# Mutating a Minibinder Against a CHAD Domain-Containing Protein

A lone tyrosine stands out in a mostly helical site on the target, a CHAD domain-containing protein from Syntrophaceae.

Target sequence: MVTIKFTEEEAAESRELLKAVIKPLERSIAATDLGHREFRAFLKKRRALVDELLKHLETMLSFELTEDDAQEGVAMLKDAIPVLDRSIAATDLAHRDYREFLKKRRALVDELIKRLEQ

Starting 84-residue minibinder: MTNDEFAKEAFRILSSGMSLEDIHEFVSAISLLLDGAKKFGGFTREELLRMAKKILRSFGGASEEQVEEVERLLEELVRDFMRQ

Structure prediction before any mutation:
Amino acid sequence: MVTIKFTEEEAAESRELLKAVIKPLERSIAATDLGHREFRAFLKKRRALVDELLKHLETMLSFELTEDDAQEGVAMLKDAIPVLDRSIAATDLAHRDYREFLKKRRALVDELIKRLEQ
Amino acid sequence: MTNDEFAKEAFRILSSGMSLEDIHEFVSAISLLLDGAKKFGGFTREELLRMAKKILRSFGGASEEQVEEVERLLEELVRDFMRQ
């Protein structure tokens, strides 16, 4: 079991991160041919994990994850890194507020990985 | 064109050239861009389209024909997004 604790601010930011992750998962599941069973199962497993985490974060600032869920959470967060990095690189410098928002989220992802790996 | 319709077309067009994981990553980045544009405001259609094309072209594997077809879909997606 892995225990993870959040401040109220961290929980609010993490809920927004997770909400941003769930829609692309749903879209990719709906868009992928049924014959791609393993890829679809992979996406569905991640969607289920995100749903569980969002439910916990609605009412709690501290909860436990199994080692398997923590490992899957780390893998999911690591896969979010290139999404954020590509978006930051593509963002026009004139859009400083948006770019700083992305960088803040990128830093949150790094911090969550550290906590889950400890 | 909706984000859901765009995702379906992106998977259809790009799957012979890009990995499914890369296509999912691309679709995720476009969703993030449009969500950000709605949240912060101040993006022009031209800026959004430029950023979306830059994201697409950061991936490898797709032919130029595939990339150009997806870029035409991005034009439709951004145009329709701006009407909302």

All structures and outcomes here are computed rather than measured, so real binding may differ. Each variant mutates the binder and is compared with the reference, the best design so far.

## 1. Variant F11->Y

Q: Is predicted binding impaired by F11->Y in helix 1?

A: No, it's about the same. Neither design is placed confidently on the target, so there are no contacts to compare. The starting design remains the reference.

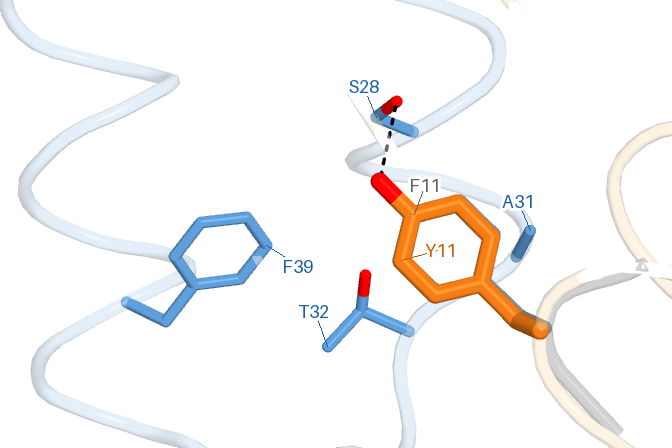
F11->Y is shown with the old side chain gray, the new one orange, and target S28, A31, T32 and F39 blue. Here and below, any dashes link polar atoms that lie close in one sampled model; a bond that most other predictions lack is treated as absent in the text.

## 2. Variant D4->E, E21->R

Q: Do D4->E in helix 1 and E21->R in helix 2 leave predicted binding better or worse?

A: Better, and a defined pose emerges. Binder E4 forms a salt bridge with target R27. Binder R21 forms one with target D79 and rests against F42, despite the target's like-charged R46 nearby. Charge pairing probably helps, though neither mutation can be credited alone. Both carry forward.

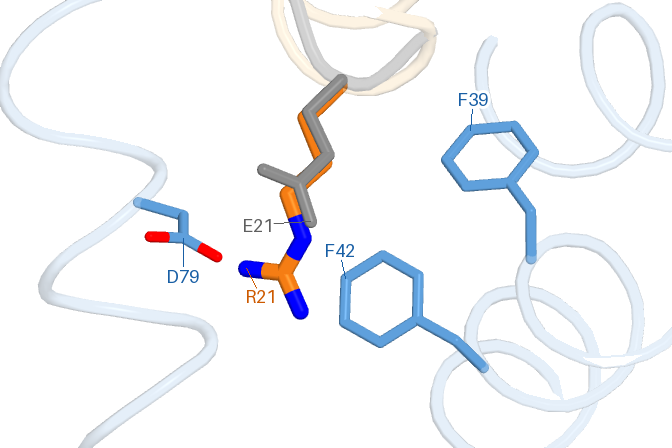
E21->R is shown with target F39, F42 and D79.

## 3. Variant E65->R

Q: What is the expected binding outcome of E65->R in helix 4?

A: Probably diminished binding. The pose becomes uncertain, yet binder E65 has no stable target partner, so contacts don't explain the loss.

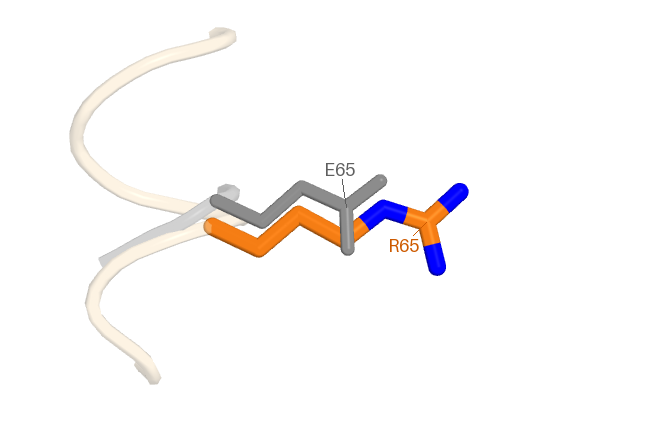
E65->R is shown with no target residue close enough to draw.

## 4. Variant F11->L

Q: Does F11->L in helix 1 render the binder less effective at binding?

A: Yes, it is predicted to be less effective. Binder F11 lies against target S28, A31, T32 and F39, whereas the leucine variant has no reliable placement. Leucine may be too small to replace the flat ring.

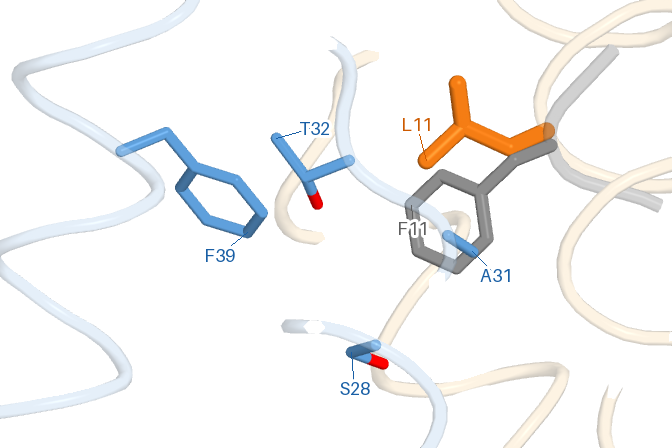
F11->L is shown with target S28, A31, T32 and F39.

## 5. Variant L33->I, F59->Y

Q: Do L33->I in helix 2 and F59->Y in a loop give better affinity than the reference has?

A: No, poorer predicted affinity. In the reference, binder L33 grazes target Y98 and binder F59 leans on target R86. Both mutations are conservative, yet the pose becomes doubtful, and either could be responsible.

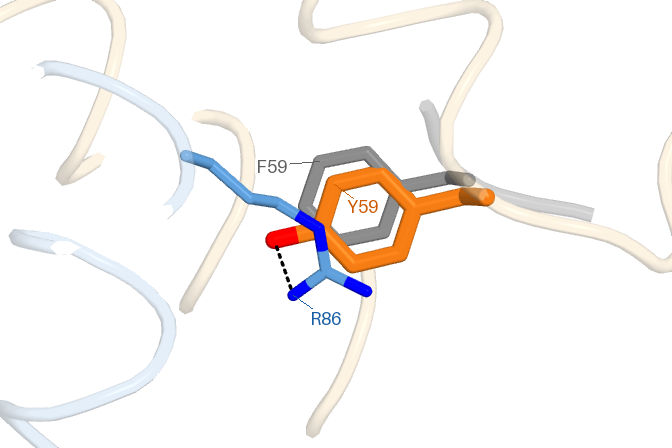
F59->Y is shown with target R86.

## 6. Variant E47->I, I55->V

Q: After E47->I and I55->V in helix 3, does the binder bind more or less avidly?

A: Less avidly, the model suggests, with no dependable pose. Isoleucine cannot reproduce binder E47's hydrogen bond to target H95, and valine shortens the side chain that meets target A90. Either cost might outweigh removing a like charge near target D92.

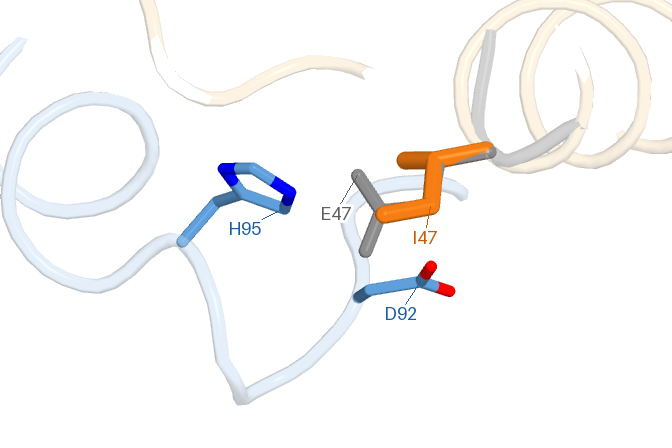
E47->I, laid onto the earlier design's pose, is shown with target D92 and H95.

## 7. Variant L32->Y, F43->V

Q: Is predicted binding impaired by L32->Y in helix 2 with F43->V in a loop?

A: Yes, impaired, and the placement becomes uncertain. In the reference, binder L32 touches target L102 and shares a backbone hydrogen bond with target Y98, while binder F43 contacts target H95 and Y98. Tyrosine may crowd its neighbours, or valine may leave a gap.

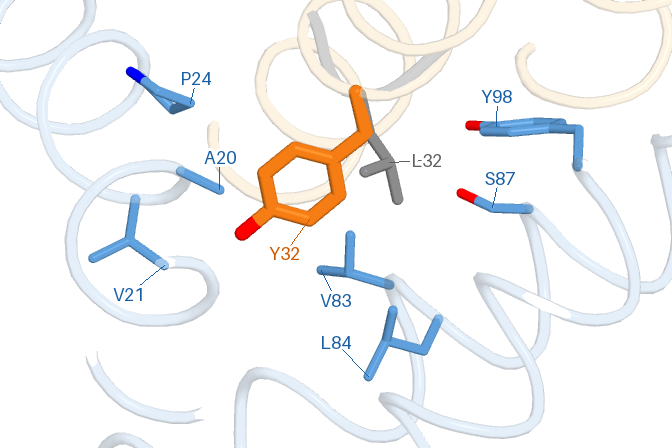
L32->Y is shown with target residues including P24, V83, L84 and Y98.

## 8. Variant E25->Q

Q: Does E25->Q in helix 2 leave predicted binding better or worse?

A: Far better. Binder E25 sits against target P82 and V83. Glutamine keeps the V83 contact and hydrogen-bonds to the backbone of target D79, while binder S58 gains contact with target R86. The likely advantage is a neutral amide that, unlike glutamate, can donate a hydrogen bond. This variant becomes the reference.

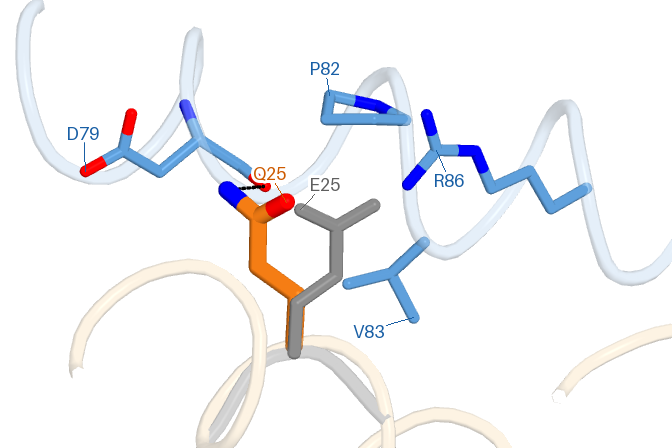
E25->Q is shown with target D79, P82, V83 and R86.

## 9. Variant Q25->Y

Q: What is the expected binding outcome of Q25->Y in helix 2?

A: Probably greatly diminished binding. Tyrosine touches target D79, P82 and V83 and hydrogen-bonds to D79, but the bond to that residue's backbone disappears, as does binder S58's packing against target R86. The bulky ring may disturb the surrounding fit.

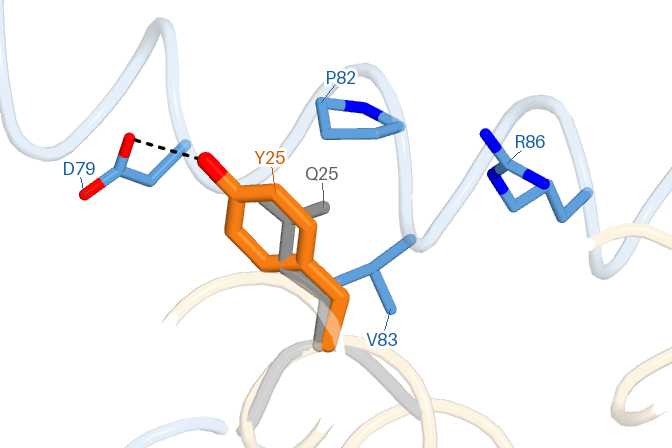
Q25->Y is shown with target D79, P82, V83 and R86.

## 10. Variant F11->Y

Q: Does F11->Y in helix 1 render the current reference less effective at binding?

A: No, it is predicted to be more effective. The ring still meets target S28, A31, T32 and F39, and its hydroxyl adds a hydrogen bond to S28. Binder Q25 also gains contact with target P82. Neutral in the starting design, this mutation may pay off only once the binder is seated. It carries forward.

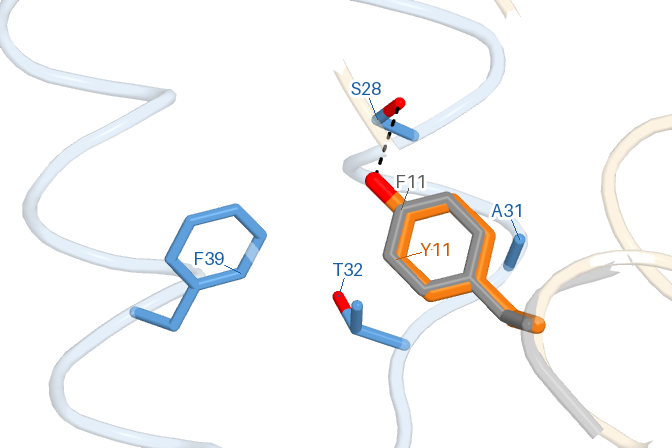
F11->Y is shown with target S28, A31, T32 and F39.

## 11. Variant N3->E, I13->T

Q: Do N3->E and I13->T in helix 1 give better affinity than the reference has?

A: No, poorer predicted affinity. Binder position 3 stays against target R27 and gains a salt bridge to it, while position 13 has no lasting target contact before or after. These contacts don't account for the decline.

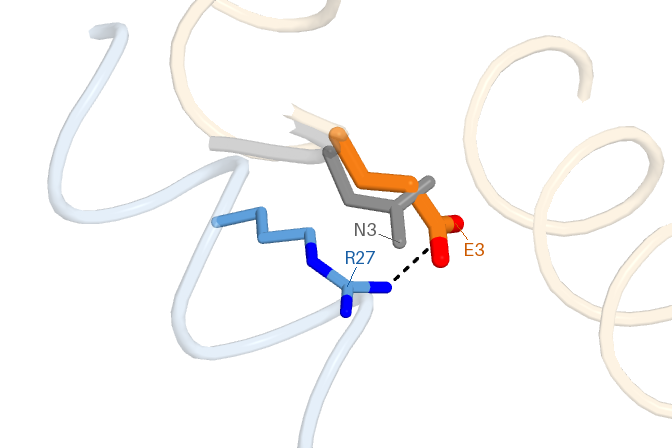
N3->E is shown with target R27.

## 12. Variant H24->L

Q: After H24->L in helix 2, does the binder bind more or less avidly?

A: Far less avidly, by prediction. Binder H24 nestles among target P24, L25, S28 and L43 and hydrogen-bonds to S28. Leucine retains only L43. Hydrogen bonds from binder Q25 to target D79 and binder S58 to target R86 also vanish, suggesting that the polar ring helps seat the wider interface.

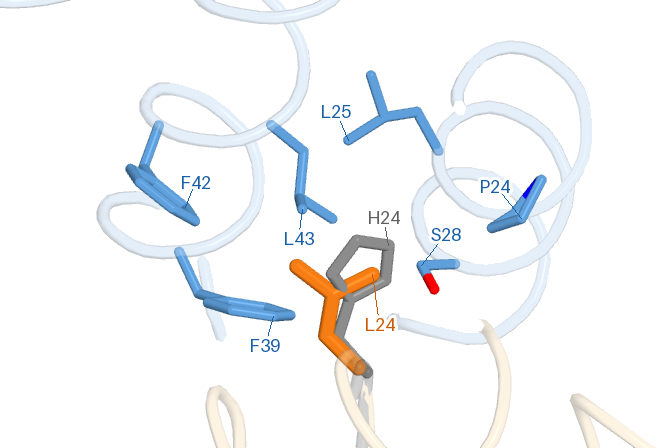
H24->L is shown with target residues including P24, L25, S28 and L43.

## 13. Variant S31->D, R45->E

Q: Is predicted binding impaired by S31->D in helix 2 with R45->E in helix 3?

A: Yes, impaired. Binder position 31 trades a hydrogen bond to target R27 for packing and a salt bridge, while position 45 has no consistent target partner in either form. The contacts offer no clear cause, and neither mutation is isolated.

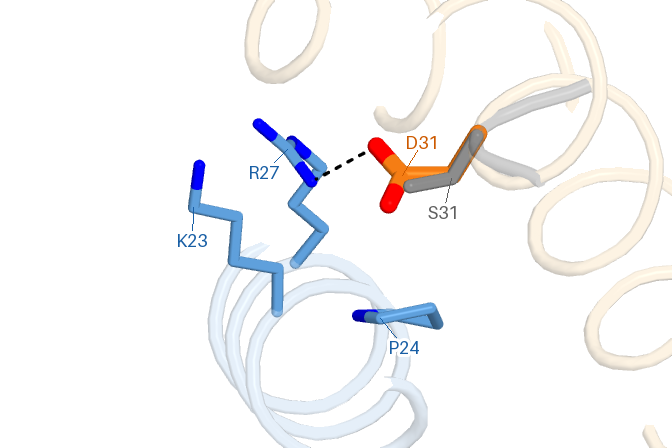
S31->D is shown with target K23, P24 and R27.

## 14. Variant E65->R

Q: Does E65->R in helix 4 leave predicted binding better or worse than the current reference's?

A: Neither; it looks about equal. Neither side chain steadily engages the target, and this reference may tolerate distant changes better than the earlier one does. The mutation is not kept.

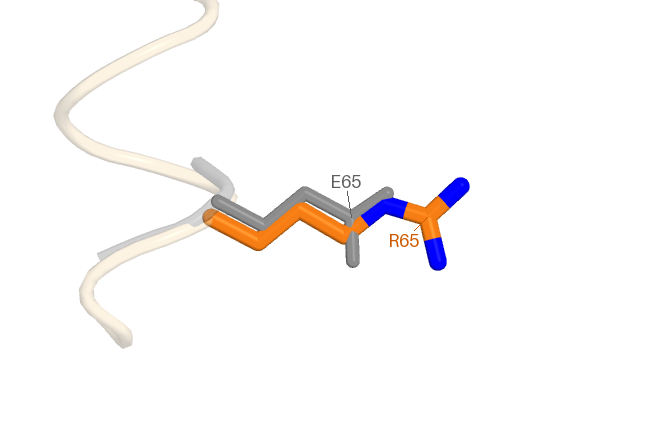
E65->R is shown with no target residue close enough to draw.

## 15. Variant N3->E

Q: What is the expected binding outcome of N3->E alone in helix 1?

A: Probably unchanged binding, so the reference stands. New salt bridges from binder E3 to target R27 and binder K54 to target D92 bring no evident benefit. This implicates I13->T in variant 11's decline, perhaps through the binder's own fold.

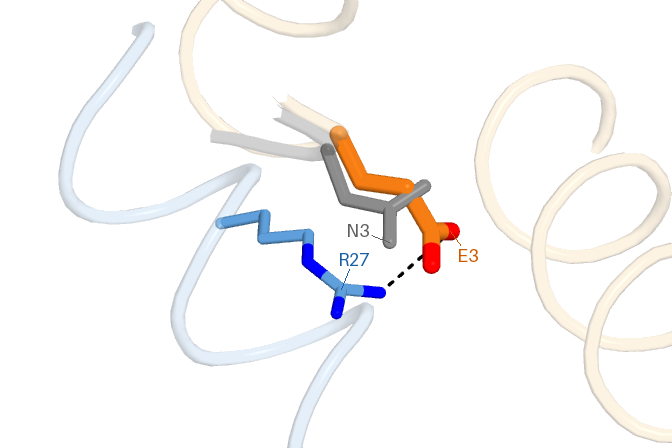
N3->E is shown with target R27.

## 16. Variant F40->V

Q: Does F40->V in helix 2 render the binder less effective at binding?

A: Yes, far less effective in the model. Binder F40 spans target D97, Y98 and F101, whereas valine only brushes Y98. Binder Q25 also loses its bond to target D79's backbone, and binder M51 its contact with target H95. This aromatic patch seems to need a large partner.

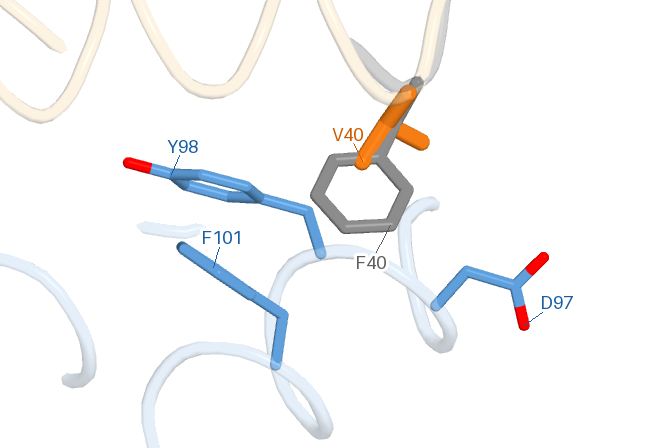
F40->V is shown with target D97, Y98 and F101.

## 17. Variant F43->R

Q: Does the loop mutation F43->R give better affinity than the reference has?

A: No, far poorer predicted affinity. Arginine still reaches target H95 and Y98, but binder E47 loses its hold on H95, and binder Q25 its bond to target D79's backbone. A flexible, charged chain apparently substitutes poorly for a rigid, nonpolar ring.

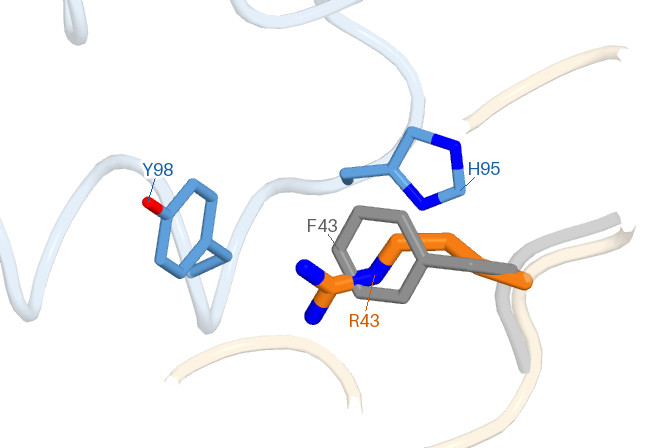
F43->R is shown with target H95 and Y98.

## What the predictions favor

The best design is variant 10, carrying D4->E, F11->Y, E21->R and E25->Q. It has a confidently modelled interface and is predicted to bind far better than the start.

Final sequence: MTNEEFAKEAYRILSSGMSLRDIHQFVSAISLLLDGAKKFGGFTREELLRMAKKILRSFGGASEEQVEEVERLLEELVRDFMRQ

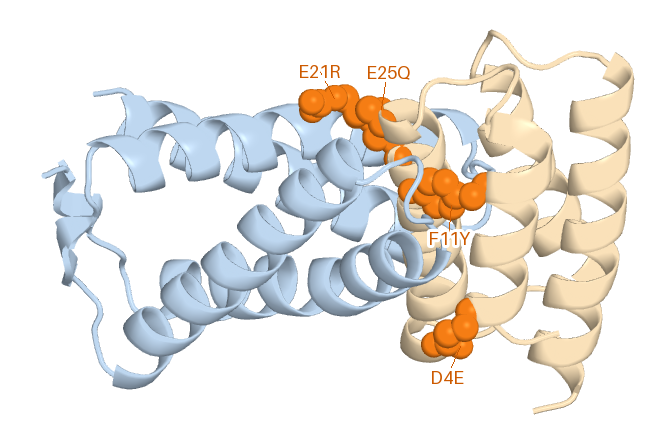
The final complex is shown with the target pale blue, the binder pale orange, and side chains that differ from the start as orange spheres.

The predictions favor neutral hydrogen-bonding side chains that also fit closely: binder Y11 and H24 at target S28, and binder Q25 at the backbone of target D79. They favor keeping binder F40 and F43 as aromatic partners around target Y98. Binder E4 and R21, supported only as a pair, complement the charges of target R27 and D79.

They disfavor leucine at binder positions 11 and 24, glutamate or tyrosine at 25, valine at 40 and arginine at 43. Further salt bridges to target R27 bring no predicted gain, so shape and well-placed hydrogen bonds appear to matter more than extra charge there.